Nanobody variants against an enoyl-CoA hydratase/carnithine racemase from Mycobacteriales

The target is an enoyl-CoA hydratase/carnithine racemase from Mycobacteriales; the sequence used may be one domain of it.

Target sequence: MSSTPRPPEGDWLGTPFLTLERRGPFAVVTVDRPDARNALSPAMYFGLRYAIAHCEADPDIHGLILTGTGDVFIPGGDLGRTGVDDWMDIGHLGMDATPFDTLRVTSLPVVAAVNGICQGGGFMITLCSDLSVVSERATFRVPELFRGISDTYYAQILARTIGPVRTRDLMLTGRVLTAAEALDWGLVNRVVPHDQLMERATEMLTGICRTAPVA

Starting nanobody, the first parent sequence: QVQLQESGGGLVQAGGSLRLSCAASGRTSSLLIMGWFRQAPGKEREFVTAIDLKLGGANYADSVKGRFTISRDNAKNTAYLQMNSLKPEDTAVYYCAGSDLLFSRSRSSYKYWGQGTQVTVSS

Computed backbone of the complex, before any changes:
């Protein structure tokens, strides 16, 4: 019954590579780790949960946007530093290390603003958000390495969304979907010009908040 | 805009205690964190501590852990810094800082600053 994820003492988000910024009635979480092309460390997964908890605790924050920087949203886990063992390290950090279930159950409206490369855990974050707006430049993939750590969870979410045949295509082949294909497959809600992404995500979130909070 | 005003500085003997206050006014609902930096003569302004105004978690520089405690009173829009076991090297101008970003260690992440209050610790 742990209700609030907590990064290691001394770091609210557990990492300098996440920020949470208040923007009027909304907040924005930005992933910015250029040296690793926004790949998520275990601490960054904890930080995403903390950011959601922070926003839930503030009644003046009515919604949340999640986004990356440059041409990369979130390409999944950090493969360059820990390789295959990266997902075993997340397991040692605890069962609630990832934001997936938190995103699915939060009463806070969440829009994923997918600015670019979206893979693995980033793809799951997008699917677990209430809605998504994606750049026309965005691409989507479920890489083999990430699949080995989260395979059952991914398969359940994807199969409920696009059926088992398309799910097997994505997970077994590791093929890249374009933004247009992801929209056609029902994986994302809107495709927009790259330079309009944040404006359109803000508009979508404003529309949700006019109709009342979802539970 | 948010305005920050510090109080509570002064002269104290080594081993003594002081309590600093920082009152926030203006559009305080935009604040996510409040904290303290300090600047000793001839040195750069350095992070001391900050508190998440919504969840209450605190972050401390290693040099002050166990001696300094940050707290808040959201009804008064005020953060407090209790400084115990003060040392001469704690002598500095202490600046209250606030931000609408949740990232507490870099001074460039803080948008709002007080004017500073002098703390002098004599041996």
């Amino acid at each position: 019954m742990s209700s609030t994820p907590r990064p290691p003492e001394g770091d609210w988000l557990g990492t300098p590579f996440l920020t949470l910024e208040r923007r009027g009635p909304f907040a924005v979480v930005t992933v910015d780790r250029p040296d690793a092309r926004n790949a998520l460390s275990p601490a960054m997964y904890f930080g995403l949960r903390y950011a959601i908890a922070h926003c839930e605790a503030d009644p003046d924050i009515h919604g949340l946007i999640l986004t990356g920087t440059g041409d990369v949203f979130i390409p999944g886990g950090d493969l360059g530093r820990t390789g295959v063992d990266d997902w075993m390290d997340i397991g040692h950090l605890g069962m609630d290390a990832t934001p997936f279930d938190t995103l699915r159950v939060t009463s806070l409206p969440v829009v994923a603003a997918v600015n670019g490369i979206c893979q693995g855990g980033g793809f799951m974050i997008t699917l677990c958000s209430d809605l998504s707006v994606v750049s026309e430049r965005a691409t989507f993939r479920v890489p083999e390495l990430f699949r080995g750590i989260s395979d059952t969870y991914y398969a359940q979410i994807l199969a409920r969304t696009i059926g088992p045949v398309r799910t097997r295509d994505l997970m077994l082949t590791g093929r890249v979907l374009t933004a247009a294909e992801a929209l056609d497959w029902g994986l994302v809600n809107r495709v927009v010009p790259h330079d309009q992404l944040m404006e359109r995500a803000t508009e979508m979130l404003t529309g949700i908040c006019r109709t009342a909070p979802v539970a | 805009q948010v305005q920050l005003q510090e109080s509570g500085g002064g002269l104290v003997q080594a081993g003594g205690s002081l309590r600093l206050s920082c009152a926030a006014s203006g559009r305080t609902s935009s604040l996510l964190i409040m904290g303290w930096f300090r600047q000793a003569p001839g040195k750069e302004r350095e992070f001391v501590t900050a508190i998440d105004l919504k969840l209450g978690g605190a972050n401390y520089a290693d040099s002050v852990k166990g001696r300094f405690t940050i707290s808040r009173d959201n009804a008064k829009n005020t953060a407090y810094l209790q400084m115990n076991s003060l040392k001469p090297e704690d002598t500095a101008v202490y600046y209250c800082a606030g931000s609408d970003l949740l990232f507490s260690r870099s001074r460039s992440s803080y948008k709002y600053w007080g004017q500073g209050t002098q703390v002098t610790v004599s041996s």

Nothing here was tested for binding at the bench: the structures and the effects of each replacement are all outputs of a structure prediction model. Residues are numbered sequentially along each chain as shown.

The first variant is F103N, in the nanobody's CDR3 loop, and it brings a predicted gain. In the parent sequence, F103 makes only glancing contact with T15 and L18 of the target. N103 is also loosely placed, but it comes near more of the surface: D11, W12, T15, P16, L18 and T19. A likely reason is that a smaller, polar side chain suits a spot where the large aromatic ring found little to rest on. F103N is carried forward into the parent sequence.

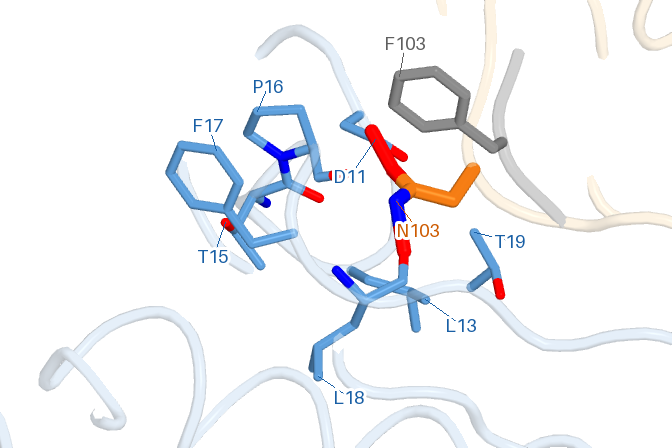
F103N in close-up, with the old side chain in gray, the new one in orange and target residues D11, L13, T15, P16, F17, L18 and T19 in blue. Here and below, any dashes link polar atoms that lie close in one sampled model; a bond that most other predictions lack is treated as absent in the text.

The same position is varied again with N103M, which gives a large predicted loss. N103 had its loose contacts along D11, W12, T15, P16, L18 and T19; with M103 the model no longer settles on a way for the nanobody to bind. Methionine is flexible and greasy where asparagine is polar, which may count against it here. That does not fully explain the size of the loss, since the equally greasy F103 still gave a usable complex. The parent sequence keeps N103.

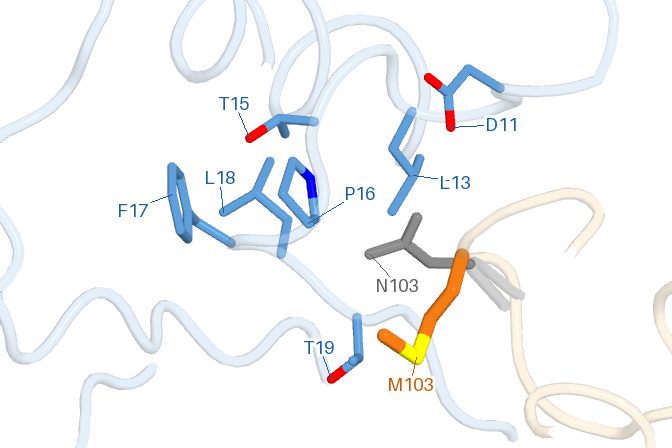
N103M in close-up, with target residues D11, L13, T15, P16, F17, L18 and T19.

K54S, in CDR2, gives a large predicted gain. K54 lies against H54 of the target, which is on a helix, and forms a salt bridge with D58 in the loop that follows. The replacement gives up that salt bridge. In its place, the S54 side chain hydrogen-bonds to the target's backbone at H54 and D58, and still rests against H54. It seems that a short polar side chain fits this spot better than a long charged one, even one with an opposite charge to meet. S54 joins N103 in the parent sequence.

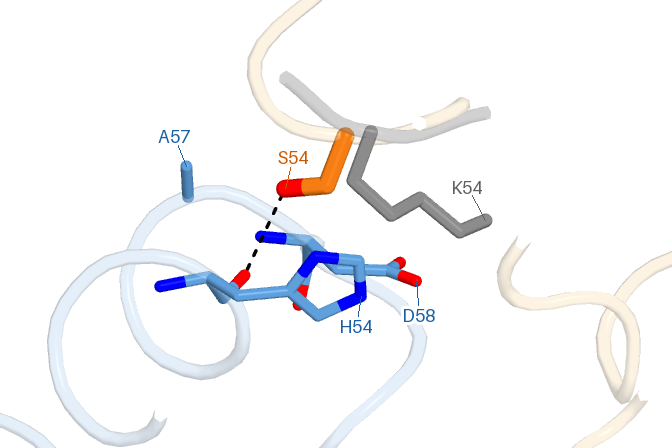
K54S in close-up, with target residues H54, A57 and D58.

L32I, in CDR1, comes out as a predicted loss. L32 touches four target residues, L20, E21 and R22 on a strand and H54 on a helix, so it spans two parts of the site. I32 keeps only the contact with H54. The two side chains are equally greasy and the same size, so the difference probably lies in shape: isoleucine branches closer to the backbone and may not cover the same ground. The parent sequence keeps L32.

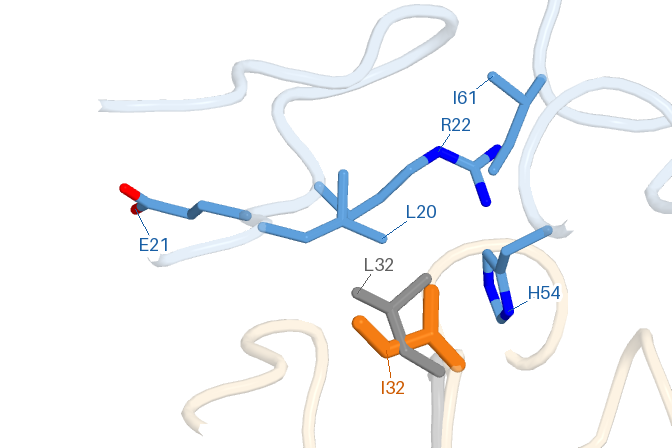
L32I in close-up, with target residues L20, E21, R22, H54 and I61.

L32T, at the same position, leaves the prediction about where it was. Threonine is smaller and more polar than leucine, and T32 only grazes R22 and H54, with L20 and E21 left uncovered. Elsewhere, the nanobody's D100 now lies against R22, which has the opposite charge, but it also comes close to E21, which has the same charge. The new contact with R22 may offset some of what is lost at position 32, though the contacts do not settle the matter. The parent sequence is unchanged.

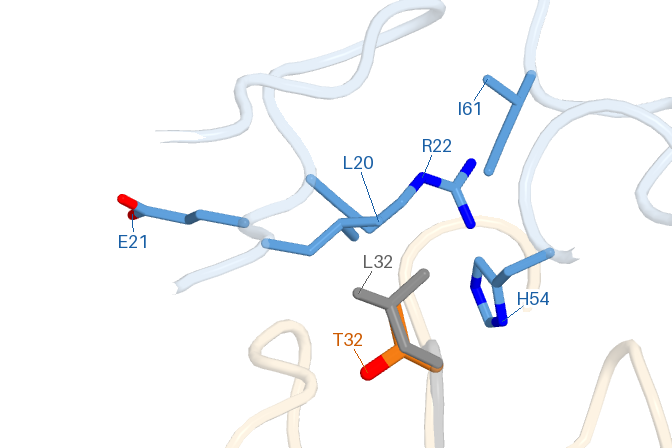
L32T in close-up, with target residues L20, E21, R22, H54 and I61.

L55Q, in CDR2, is a large predicted loss. L55 rests against Y50, A53 and H54, all on one helix of the target. With Q55 the model finds no binding arrangement it can stand behind, so there are no new contacts to compare. The likely reason is polarity: glutamine is close to leucine in size, but its amide is a poor match for a place where a greasy side chain was covered by the helix. L55 stays in the parent sequence.

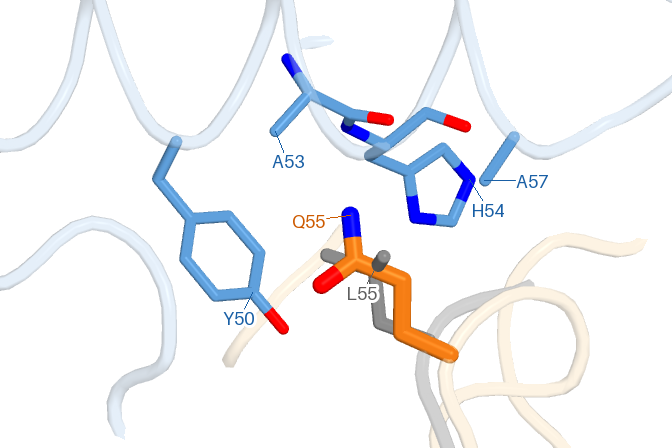
L55Q in close-up, laid onto the earlier design's pose, with target residues Y50, A53, H54 and A57.

D100E, in CDR3, gives a predicted gain. The replacement keeps the negative charge and lengthens the side chain. The one contact listed for the residue, a hydrogen bond between its backbone and that of R22, is the same before and after, so position 100 itself does not show where the gain comes from. What does change is nearby: the nanobody's S104 now hydrogen-bonds to D11 through both its backbone and its side chain, and lies against W12. Those contacts arrive along with the gain, but this variant alone cannot show that they cause it. E100 is carried forward, so the parent sequence now has N103, S54 and E100.

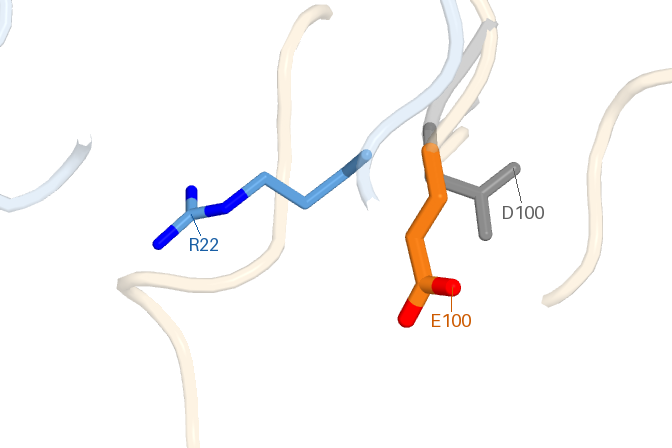
D100E in close-up, with target residue R22.

L31Q, in CDR1, gives a large predicted loss. This is a surprising position for one, because L31 has no lasting contact with the target in the parent sequence. With Q31 the model cannot place the nanobody with any confidence. The contacts do not explain this. One possibility is that a greasy residue here helps CDR1 hold its shape, which a polar glutamine would do less well. The parent sequence keeps L31.

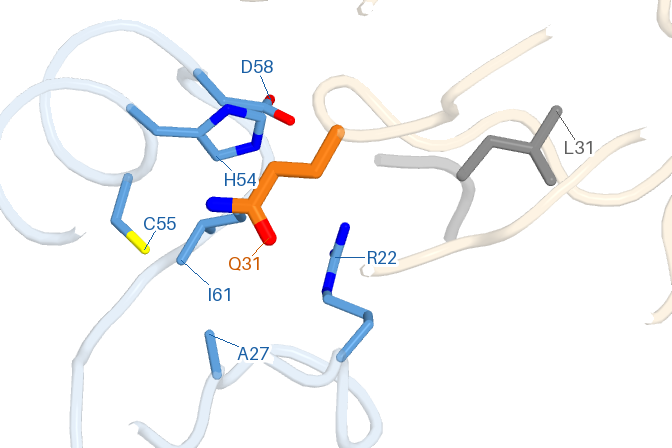
L31Q in close-up, laid onto the earlier design's pose, with target residues R22, A27, H54, C55, D58 and I61.

L32I is then made a second time, now in a parent sequence that carries E100, and this time there is no real predicted change. L32 again covers L20, E21, R22 and H54, while I32 rests against R22 alone. In the earlier parent the same replacement kept H54 instead and came out worse. Either way isoleucine covers less of the target than leucine, but its cost depends on the background or is too small to pin down. The parent sequence stays as it is.

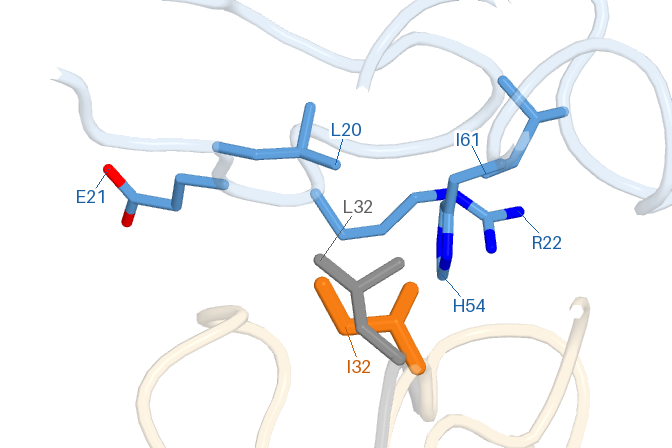
L32I in close-up, in the parent sequence carrying E100, with target residues L20, E21, R22, H54 and I61.

I33V, also in CDR1, is predicted to perform about the same as the parent sequence. I33 sits against the large aromatic side chain of W12, and V33 does too. Valine is only slightly smaller and just as greasy, which probably explains why so little changes. The side-chain hydrogen bond from S104 to D11 disappears in this variant, without a visible penalty. I33 remains.

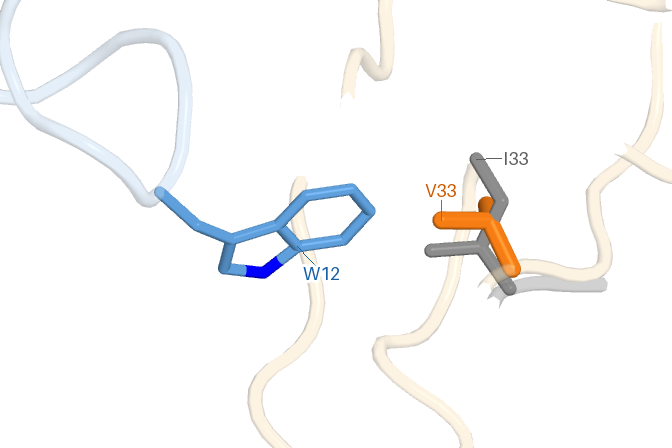
I33V in close-up, with target residue W12.

L55S returns to the CDR2 leucine that lies along Y50, A53 and H54, and the result is a large predicted loss. As with glutamine at this position, the model reaches no dependable binding arrangement. Serine is both small and polar, so it can neither fill the space leucine occupied nor offer the helix a greasy surface. The two variants share a loss of greasy character, which is the simplest reading of both. The parent sequence keeps L55.

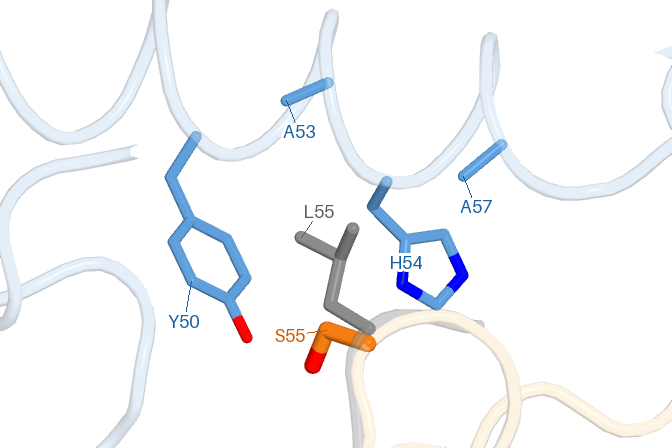
L55S in close-up, laid onto the earlier design's pose, with target residues Y50, A53, H54 and A57.

L101P, in CDR3, is a large predicted loss. L101 rests against E21 on the target strand; P101 makes only slight contact with T19, L20 and E21. The effects spread further. The backbone hydrogen bond between E100 and R22 is gone, S29 no longer touches D60, and L32 leaves E21. L55 gains contact with A57, and L102 with H54, but these do not make up the difference. Proline restricts the backbone, which probably disturbs a stretch of CDR3 that relies on its backbone to hold the strand. L101 is kept.

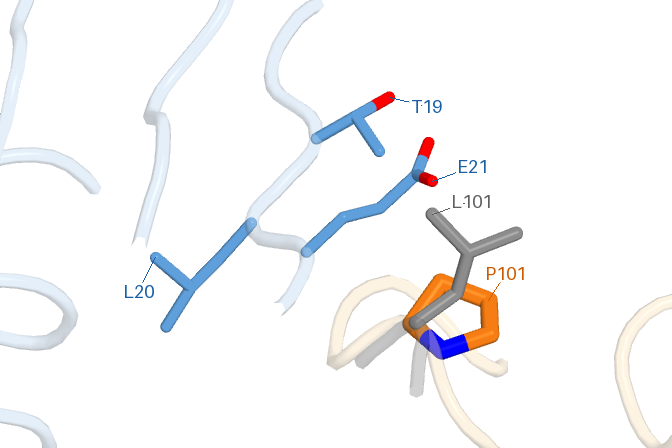
L101P in close-up, with target residues T19, L20 and E21.

S54L, in CDR2, gives a large predicted loss. S54 uses its side chain to hydrogen-bond to the backbone of H54 and D58, and rests against H54. Leucine is bulkier and cannot form those hydrogen bonds, and with L54 the model arrives at no convincing complex. This agrees with the earlier step from lysine to serine: the spot appears to favor a side chain that is both short and polar. The parent sequence keeps S54.

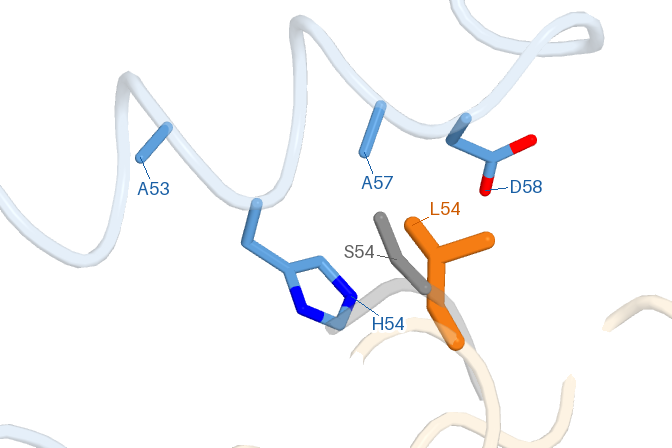
S54L in close-up, with target residues A53, H54, A57 and D58.

L101I is level with the parent sequence in the prediction. I101 rests against E21 just as L101 does. L102 picks up a contact with H54, while S104 loses its contact with W12. Isoleucine matches leucine in size and greasiness and, unlike proline, leaves the backbone free to behave as before, which probably explains the even result. L101 is retained.

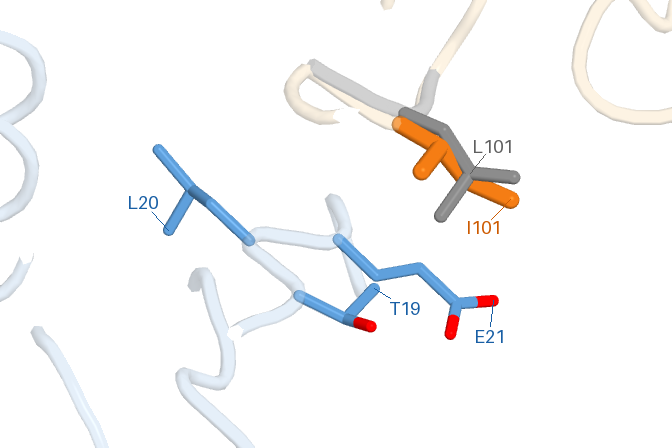
L101I in close-up, with target residues T19, L20 and E21.

S104A, in CDR3, makes no meaningful predicted difference. S104 hydrogen-bonds to D11 through its backbone and its side chain and lies against W12. All of that goes with A104, which only skims G10, while N59 in CDR2 gains a contact with G10. The S104 contacts therefore look dispensable, which weakens the idea that they explain the gain from D100E. S104 stays in the parent sequence.

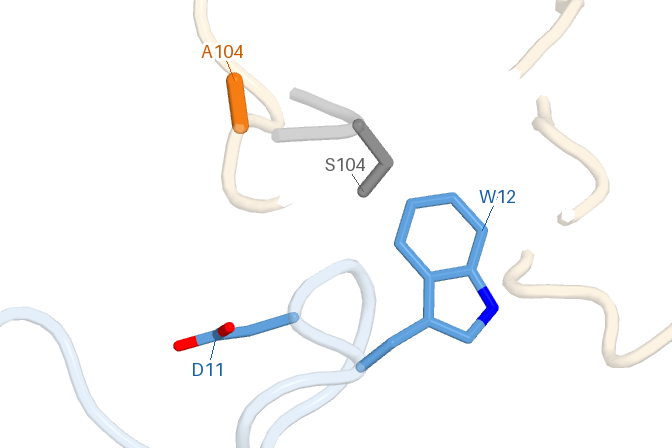
S104A in close-up, with target residues D11 and W12.

L31H, at the CDR1 position with no lasting target contact, is a large predicted loss. With H31, as with Q31, the model does not commit to a binding arrangement. Histidine has a ring and glutamine does not, but both are more polar than leucine, so the need for a greasy residue here is a reasonable inference. The contacts still do not show why. L31 remains.

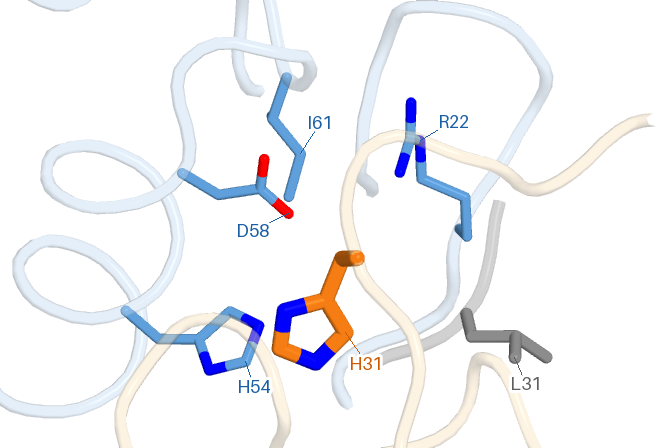
L31H in close-up, laid onto the earlier design's pose, with target residues R22, H54, D58 and I61.

G57S, in CDR2, leaves the prediction essentially unchanged. The backbone of G57 hydrogen-bonds to W12, and the backbone of S57 does the same. The new side chain also rests against W12, yet this extra contact brings no predicted benefit. A small polar side chain is evidently tolerated here, but adds little. The parent sequence keeps G57.

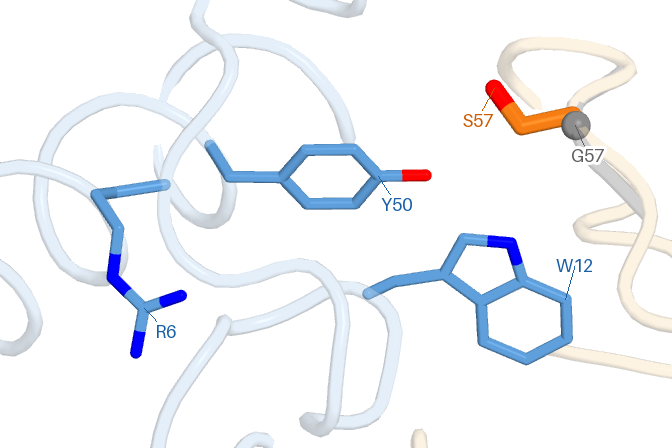
G57S in close-up, with target residues R6, W12 and Y50.

The best design overall is therefore the parent sequence carrying F103N/K54S/D100E, with a large predicted gain over the starting nanobody and a confidently predicted interface.

Final nanobody sequence: QVQLQESGGGLVQAGGSLRLSCAASGRTSSLLIMGWFRQAPGKEREFVTAIDLSLGGANYADSVKGRFTISRDNAKNTAYLQMNSLKPEDTAVYYCAGSELLNSRSRSSYKYWGQGTQVTVSS

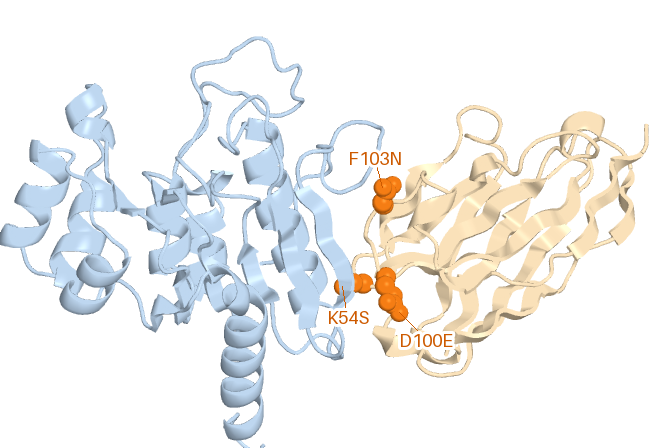
The whole final complex, with the target in pale blue, the nanobody in pale orange and the side chains that differ from the start as orange spheres.

Taken together, the predictions favor a binder that does three things on this target. First, it puts a greasy side chain against the helix at Y50, A53 and H54. L55 does this, and neither polar replacement is tolerated. Second, it places a short polar side chain beside H54 and D58, where serine does better than either lysine or leucine. Third, it keeps the CDR3 backbone free to pair with the target strand. E100 and L102 form backbone hydrogen bonds with R22 and L20, and proline at 101 is best avoided, while leucine and isoleucine there are equivalent.

Around W12, the nanobody's I33, A50, D52 and N59 form a contact patch. Valine serves as well as isoleucine at 33, but A50, D52 and N59 were never varied, nor was L102, so their importance is inferred from contacts alone. At 103, asparagine is favored over phenylalanine and methionine. At 100, glutamate is favored over aspartate, for reasons the contacts leave open. L31 should stay greasy even though it does not hold the target directly. Position 32 is more forgiving: threonine is neutral and isoleucine ranges from neutral to worse, so leucine is the safe choice. Serine at 57 and alanine at 104 are tolerated without benefit, a reminder that adding or losing a contact does not by itself change the prediction.